# Tuning a minibinder against HI_1724

The target is HI_1724, a UPF0231 family protein from Haemophilus influenzae.

Target sequence: MDFQFTHYQGNVSVKCSMEHIALANWFNTEVRSNSDKILTALSTAKSLIENQEKVLIGTEYTLFLNADEVMVRANNLAIESDEILEQDFHYYDEESLAFCGTQDFIHFLQSYVDFIA

Its site spans several strands and the nearby loops and short helices, mixing hydrophobic side chains with mostly acidic charged ones. An 80-residue minibinder meets it with its first and third helices.

Starting binder: SIEKLIKEIKRILSKMESIYRRMSNNPKNKEEAQKILEEVMEMMDEAEDEESLIKLVKKMKKILREFFKLFEEYLKERRQ

Computed backbone of the complex, before any changes:
Amino acid sequence: MDFQFTHYQGNVSVKCSMEHIALANWFNTEVRSNSDKILTALSTAKSLIENQEKVLIGTEYTLFLNADEVMVRANNLAIESDEILEQDFHYYDEESLAFCGTQDFIHFLQSYVDFIA
Amino acid sequence: SIEKLIKEIKRILSKMESIYRRMSNNPKNKEEAQKILEEVMEMMDEAEDEESLIKLVKKMKKILREFFKLFEEYLKERRQ
């Protein structure tokens, strides 16, 4: 999973590859400089055991976590459009749903903690 | 282009398969999801031109929403 944290206008933002744009959007909208959300997500991801599902509900995005995989989903998932051929339309669907391995997600969050330290 | 459409189809299919794997403990939801995946695979084998691939992408996005509904029902049952 590829990601890059940057400082922008007094905040931290992240850019992710196309497959993980929804994770970047969760970070950039739900977390925004709120370290409590990062620590909650990190401790949740580290505490998962086999066959356990945990849900972290945000205002714009919800995380669905298990021991193997984290799913990021927009709360207002819109999968309707007649404009399929445009590049911007493809990004719209990718902005609503992403998956990453739980260990990659933990690494992502720890990398943020290291970035602001 | 045809290459971009094929990449998009593979991405949507990968998301469907990930949701399918997470429903493994509910035989009803798993059977429904598997049947849908088989239908998508048949459509993929038959779709070769740009027009048919566009139609396939549109249908797969609607089906992905159905997979989310199945997954949400699965999670509600586990919380009881």
């Amino acid at each position: 999973m590829d990601f890059q944290f940057t400082h922008y206008q007094g905040n931290v933002s992240v850019k992710c590859s196309m497959e993980h744009i929804a994770l970047a959007n969760w970070f950039n909208t739900e977390v925004r400089s709120n370290s409590d959300k990062i620590l909650t997500a990190l401790s949740t991801a580290k505490s998962l055991i086999e066959n356990q599902e945990k849900v972290l509900i945000g205002t714009e995005y919800t995380l669905f976590l298990n021991a193997d995989e984290v799913m990021v989903r927009a709360n207002n998932l819109a999968i309707e459009s007649d404009e399929i051929l445009e590049q911007d339309f493809h990004y719209y669907d990718e902005e609503s749903l992403a998956f990453c391995g739980t260990q990659d997600f933990i690494h992502f969050l720890q990398s943020y903690v290291d970035f602001i330290a | 282009s045809i290459e971009k459409l094929i990449k998009e189809i593979k991405r949507i299919l990968s998301k469907m398969e990930s949701i399918y794997r997470r429903m493994s403990n509910n035989p009803k939801n798993k059977e429904e999801a598997q049947k849908i995946l088989e239908e998508v695979m048949e459509m993929m084998d038959e779709a070769e031109d740009e027009e048919s691939l566009i139609k396939l992408v549109k249908k797969m996005k609607k089906i992905l929403r159905e997979f989310f509904k199945l997954f949400e029902e699965y999670l509600k049952e586990r919380r009881q």

Every structure and binding outcome here is a prediction from computer modeling, not a measurement. Each variant changes the binder and is compared with the running best, initially the starting design.

## 1. Lys4His and Arg78Tyr

With Lys4His and Arg78Tyr, predicted binding holds about steady. Neither residue at binder position 4 makes lasting contact. On helix 3, Arg78 hydrogen bonds to the backbone of target Asn51, whereas tyrosine only grazes that residue. The bond seems dispensable at this stage, and the starting design stays.

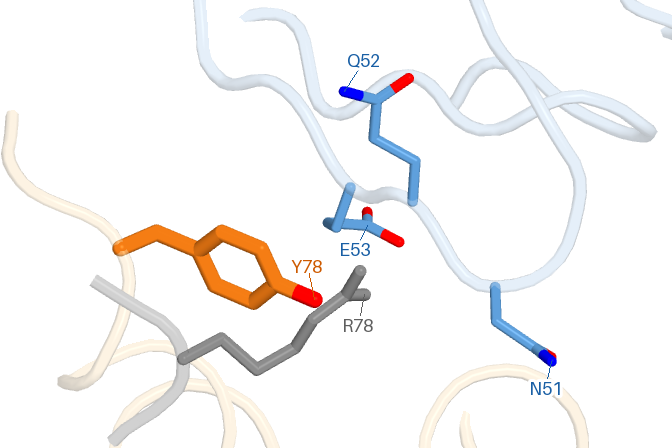
Arg78Tyr near target Asn51, Gln52 and Glu53, with the old binder overlaid on the new pose (old side chain gray, new orange, target blue). The close-ups each come from a single predicted structure, whose polar contacts are dashed; the discussion ignores those that don't recur across predictions.

## 2. Phe68Ser

Following Phe68Ser, the binder is predicted to bind more tightly. The helix 3 phenylalanine packs against target Met71, Arg73, Leu77 and Leu97, while serine just brushes Arg73 and Leu77. The pose shifts, however, bringing binder Ile19, Arg65 and Lys69 against target Met71, Leu77 and Ala78, respectively. Perhaps the rigid ring was obstructing a better fit. This becomes the running best.

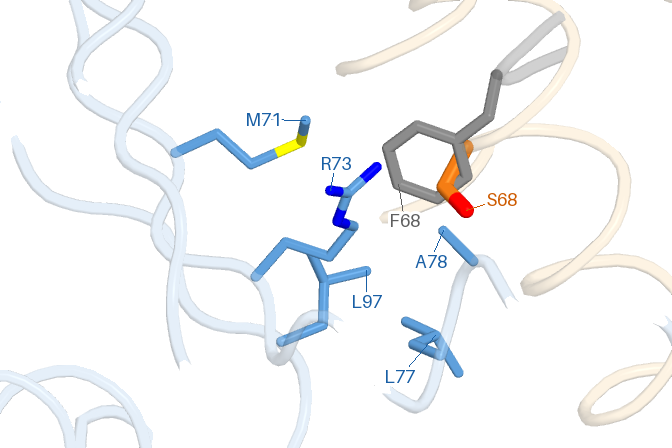
Phe68Ser among target Met71, Arg73, Leu77, Ala78 and Leu97.

## 3. Ser68Leu

With Ser68Leu, binding is expected to increase. Leucine reaches target Met71, Leu77 and Leu97, restoring hydrophobic packing that serine cannot supply, though the new contacts of binder Ile19 and Lys69 disappear. A medium-sized, flexible side chain plausibly fills this space without phenylalanine's crowding. Leu68 is carried forward.

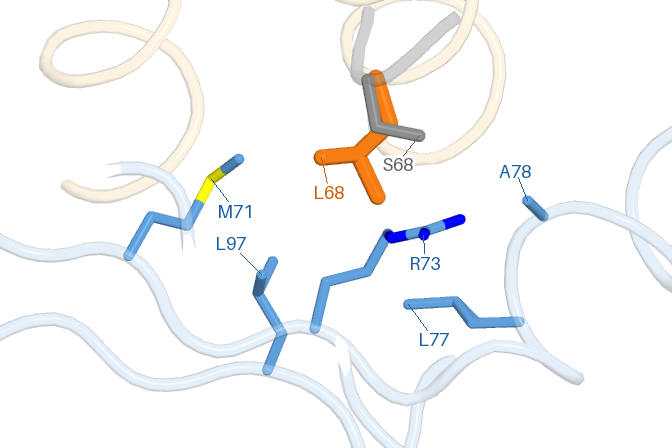
Ser68Leu beside target Met71, Leu77 and Leu97.

## 4. Arg22Met and Phe71Tyr

Together, Arg22Met and Phe71Tyr benefit predicted binding. On helix 1, Arg22 gives up backbone hydrogen bonds and salt bridges to target Glu53 and Glu69, and methionine packs against target Phe64, Glu69, Met71 and Phe99. On helix 3, Tyr71 keeps the ring's contacts with target Phe64 and Met71, while binder Asn25 and Tyr74 gain hydrogen bonds to target Glu53.

This patch may prefer hydrophobic cover to a charge, but neither change can take the credit alone. Both are kept.

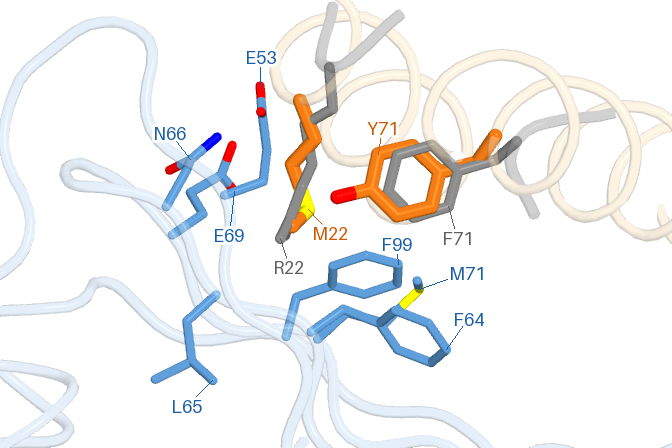
Arg22Met and Phe71Tyr with target Glu53, Phe64, Glu69, Met71 and Phe99.

## 5. Arg21Gln

Arg21Gln worsens predicted binding. Arginine on helix 1 forms a salt bridge with target Glu69, whereas neutral glutamine finds no stable partner. Losing the charge pair is the likely cost, so Arg21 stays.

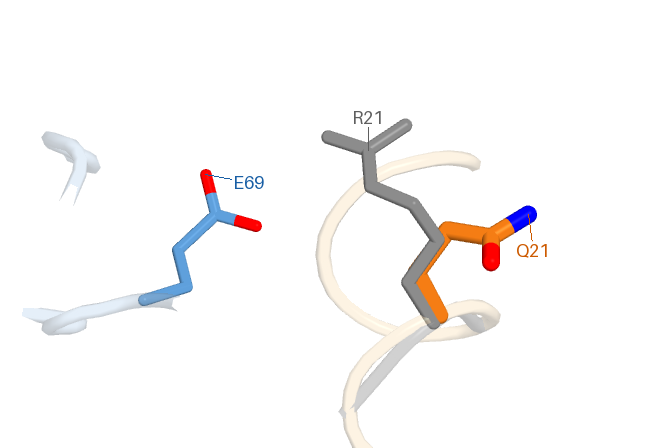
Arg21Gln near target Glu69.

## 6. Ser24Lys and Glu72Asp

After Ser24Lys and Glu72Asp, the binder should grip more tightly, according to the model. Ser24, in the loop after helix 1, has no lasting contact, but lysine reaches target Asp68 for a salt bridge. On helix 3, the shorter Asp72 retains glutamate's salt bridge with target Arg73 but no longer touches target Ile79. Binder Leu68 also slips off target Met71.

The added charge pair is an appealing explanation, though it is not tested separately. Both changes enter the running best.

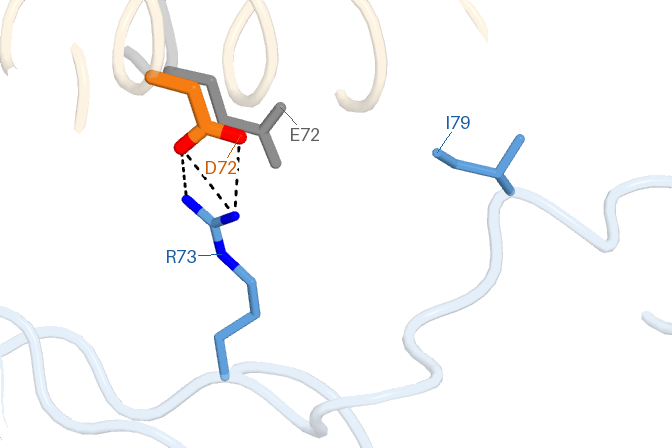
Glu72Asp beside target Arg73 and Ile79.

## 7. Ser18Trp

With Ser18Trp, binding is expected to stay about level. This helix 1 serine hydrogen bonds to target Glu69 and touches Phe99. Tryptophan spreads over both and onto target Cys100 and Gly101, while binder Lys24 replaces Arg21 as Glu69's salt bridge partner. Extra packing may simply offset the lost hydrogen bond. Ser18 stays.

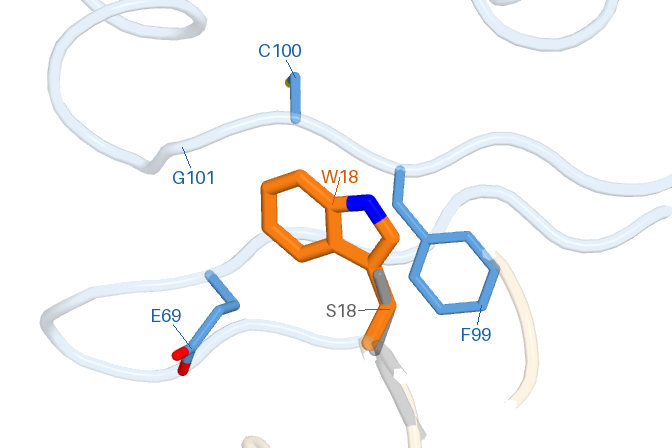
Ser18Trp against target Glu69, Phe99, Cys100 and Gly101.

## 8. Lys15Leu and Ser18Arg

The pairing of Lys15Leu and Ser18Arg harms predicted binding. On helix 1, Lys15 lies along target Leu97 and Phe99, pairs with Glu94 and hydrogen bonds to the backbone of Asp93 and Leu97. Leucine offers only packing. Arg18 gains a salt bridge with target Glu69, but binder Arg21 loses its own, and binder Arg11 parts from target Glu94. The net loss of polar contacts probably matters, and both changes are dropped.

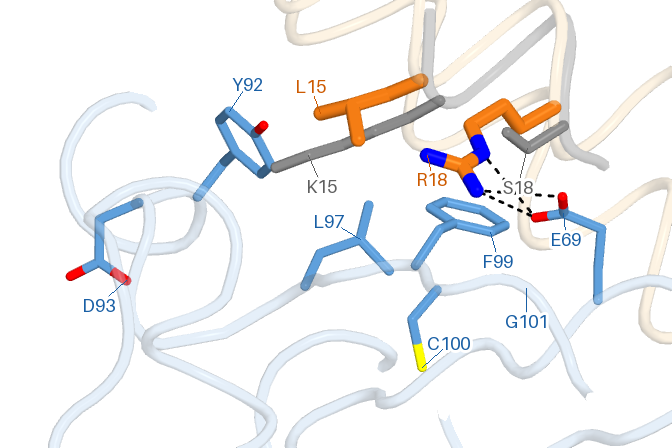
Lys15Leu and Ser18Arg near target Glu69, Asp93, Leu97 and Phe99.

## 9. Lys58Met and Tyr74Trp

With Lys58Met and Tyr74Trp, both on helix 3, predicted binding holds roughly level. Methionine reaches target Phe89 where lysine had no steady contact. Tryptophan still rests on target Glu53, but the hydrogen bonds to it from binder Tyr74 and Asn25 are gone. Gains and losses may cancel, and neither change is kept.

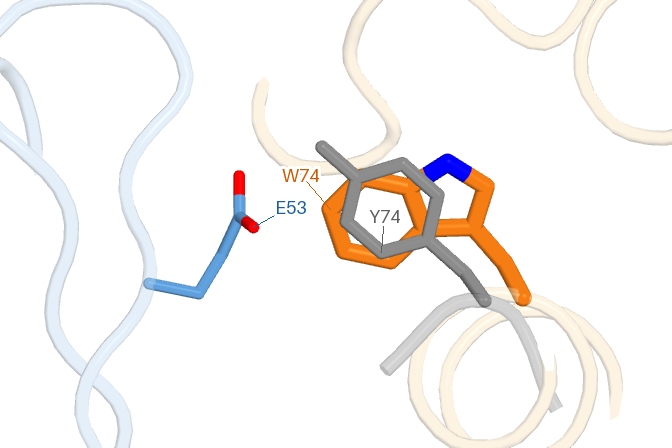
Tyr74Trp beside target Glu53.

## 10. Leu64His and Tyr71Trp

Following Leu64His and Tyr71Trp, the binder is predicted to bind far less tightly. Leu64 on helix 3 packs against target Leu97, while the more polar histidine meets target Phe89 instead. Trp71 still touches target Phe64 and Met71, but binder Lys15 loses its packing on target Leu97. Uncovering that leucine or crowding in a larger ring could be responsible. The pair is discarded.

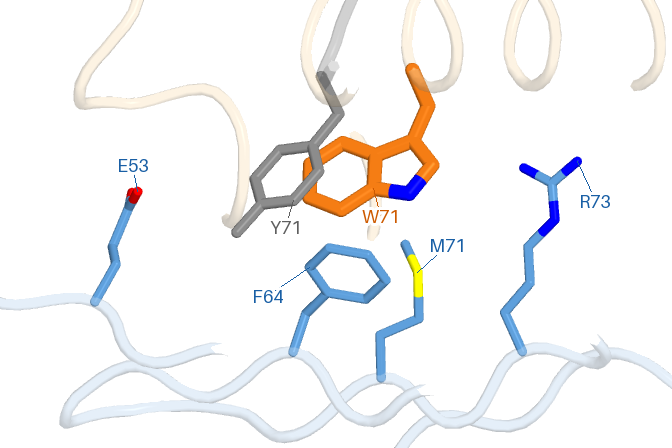
Tyr71Trp among target Glu53, Phe64, Met71 and Arg73.

## 11. Arg65Tyr and Tyr71Ile

With Arg65Tyr and Tyr71Ile, binding is expected to fall sharply. On helix 3, Tyr65 packs against target Ile79 and Leu85 but lacks arginine's hydrogen bond to the Ile79 backbone. Ile71 keeps target Met71 and loses Phe64, while binder Lys15 comes away from target Leu97 and Phe99. The disturbance thus reaches both helices, though its source is unresolved. Neither change is kept.

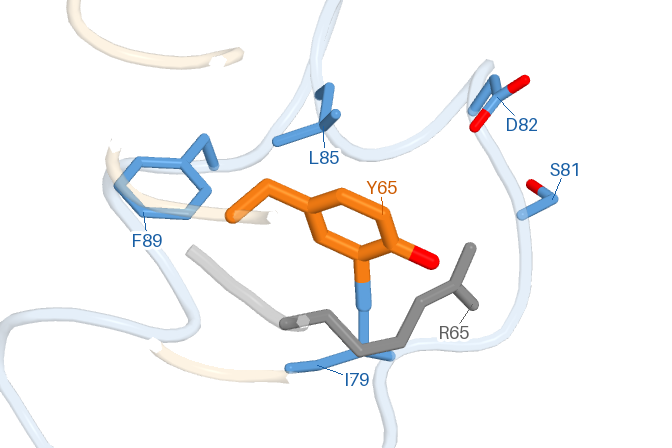
Arg65Tyr near target Ile79, Leu85 and Phe89.

## 12. Ile19Tyr and Arg78Glu

Ile19Tyr with Arg78Glu is very harmful to predicted binding. On helix 1, tyrosine adds target Met71 to isoleucine's contact with Phe99. Arg78, which by now pairs with target Glu53 as well as bonding to the Asn51 backbone, gives way to a glutamate with no steady contact. Repulsion from Glu53 is plausible, as is crowding by the tyrosine. The running best stands.

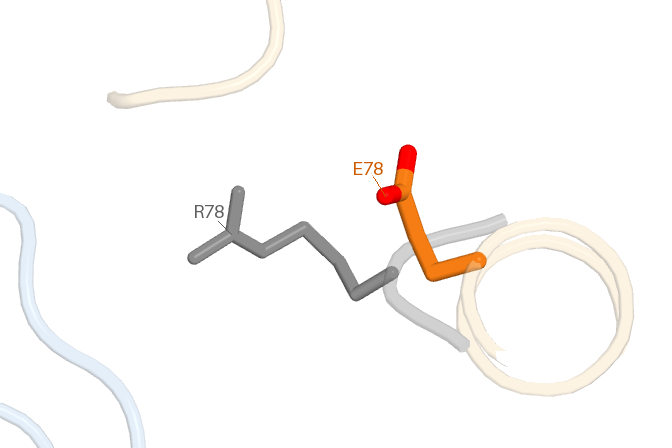
Arg78Glu, with the old binder overlaid on the new pose and no target residue close enough to draw.

## 13. Lys15Ala and Lys61Pro

With Lys15Ala and Lys61Pro, predicted binding worsens. Alanine retains only the contact with target Phe99, shedding all of lysine's polar bonds. On helix 3, Pro61 touches target Phe89 and Tyr92 but loses Lys61's hydrogen bond to the Phe89 backbone. Proline may also strain the helix. Either change could hurt, and both lysines stay.

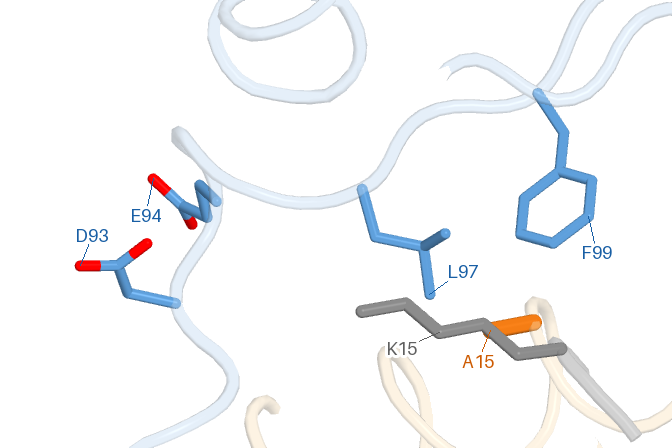
Lys15Ala near target Asp93, Glu94, Leu97 and Phe99.

## 14. Lys15Leu

Following Lys15Leu alone, the binder is predicted to bind less tightly. Leucine preserves the packing on target Leu97 and Phe99, but the backbone hydrogen bonds vanish, as do the salt bridges from binder Lys15 and Arg11 to target Glu94. This suggests that lysine's charged tip matters, consistent with variants 8 and 13. Lys15 stays.

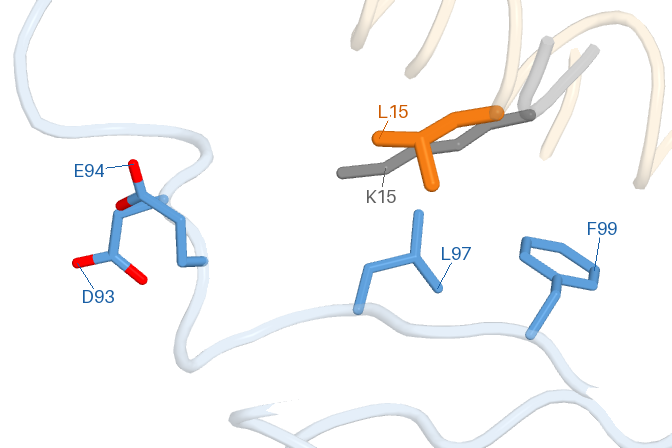
Lys15Leu with target Asp93, Glu94, Leu97 and Phe99.

## 15. Tyr71Lys

With Tyr71Lys, binding is expected to drop steeply. Tyrosine covers target Phe64 and Met71, but the lysine variant has no reliable modeled pose, so its contacts are unknown. Putting a charge on this hydrophobic patch is probably costly, and Tyr71 stays.

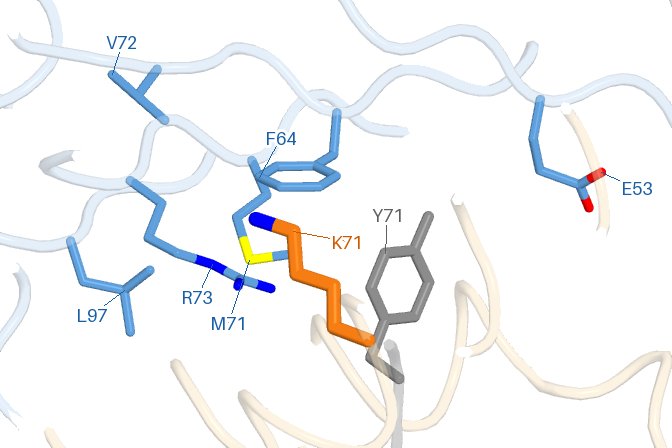
Tyr71Lys overlaid on the earlier design's pose, near target Phe64, Met71 and Arg73.

## 16. Arg21Glu and Leu68Arg

Combining Arg21Glu and Leu68Arg badly damages predicted binding, and again the binder cannot be placed with confidence. In the running best, Arg21 pairs with target Glu69, and Leu68 packs against target Arg73, Leu77 and Leu97. Each change would bring like charges together, a possible reason for the drop. Both are discarded.

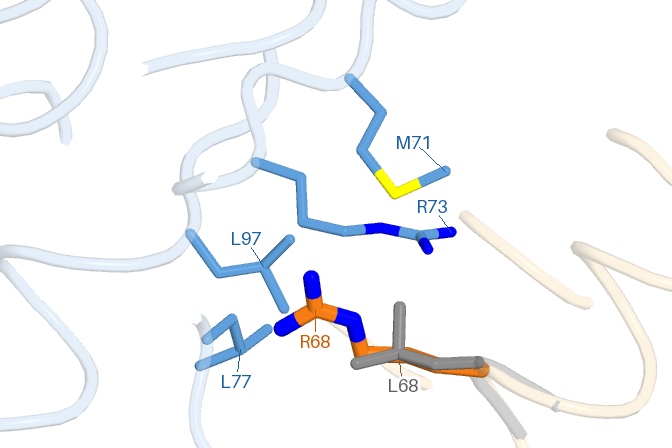
Leu68Arg overlaid on the earlier design's pose, among target Met71, Arg73, Leu77 and Leu97.

## 17. Ile12Val

With Ile12Val, predicted binding is essentially unchanged. Neither side chain at this helix 1 position makes steady contact with the target, so the small trim probably goes unnoticed. Ile12 stays.

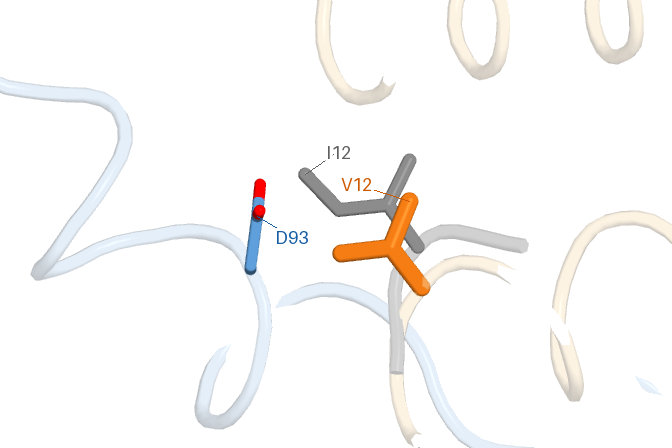
Ile12Val near target Asp93.

## 18. Ser18Ala and Ile19Leu

Following Ser18Ala and Ile19Leu, binding is predicted to weaken. Both positions still touch target Phe99, and leucine adds target Met71, but alanine cannot hydrogen bond to target Glu69. Unlike tryptophan in variant 7, it offers no extra packing in return, though the leucine could also be at fault. Neither change is kept.

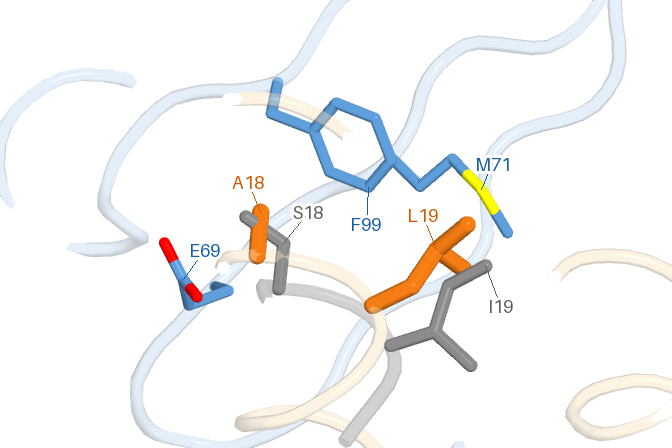
Ser18Ala and Ile19Leu beside target Glu69, Met71 and Phe99.

## The best design

Variant 6 is the best overall, with a confidently modeled interface and far better predicted binding than the start. It carries Arg22Met, Ser24Lys, Phe68Leu, Phe71Tyr and Glu72Asp.

Final binder: SIEKLIKEIKRILSKMESIYRMMKNNPKNKEEAQKILEEVMEMMDEAEDEESLIKLVKKMKKILREFLKLYDEYLKERRQ

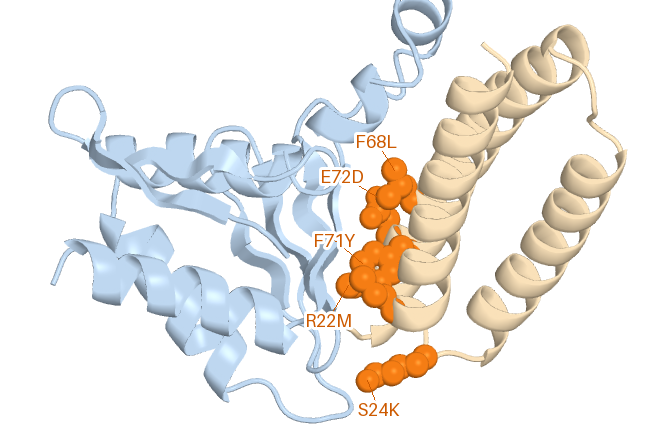
The final complex, with the target pale blue, the binder pale orange and side chains that differ from the start as orange spheres.

## What this target wants

The predictions favor a well-fitted hydrophobic center. Binder Met22 and Tyr71 cover target Phe64 and Met71, binder Ile19 rests on target Phe99, and binder Leu64 and Leu68 meet target Leu97. Size seems to matter: at binder position 68, leucine beats serine, which beats phenylalanine.

Around that center, they favor complementary charges. The clearest cases are binder Lys15, with target Glu94 and nearby backbone, and binder Arg21, with target Glu69. Binder Lys24, Asp72 and Arg78 pair with target Asp68, Arg73 and Glu53, respectively, and binder Ser18, Lys61 and Arg65 add hydrogen bonds, though their individual value is less certain.

The models argue against removing the charge at binder position 15 or 21, or putting lysine at 71. Paired changes also suggest avoiding acids at 21 and 78, histidine at 64, arginine at 68, tryptophan or isoleucine at 71, and proline within helix 3.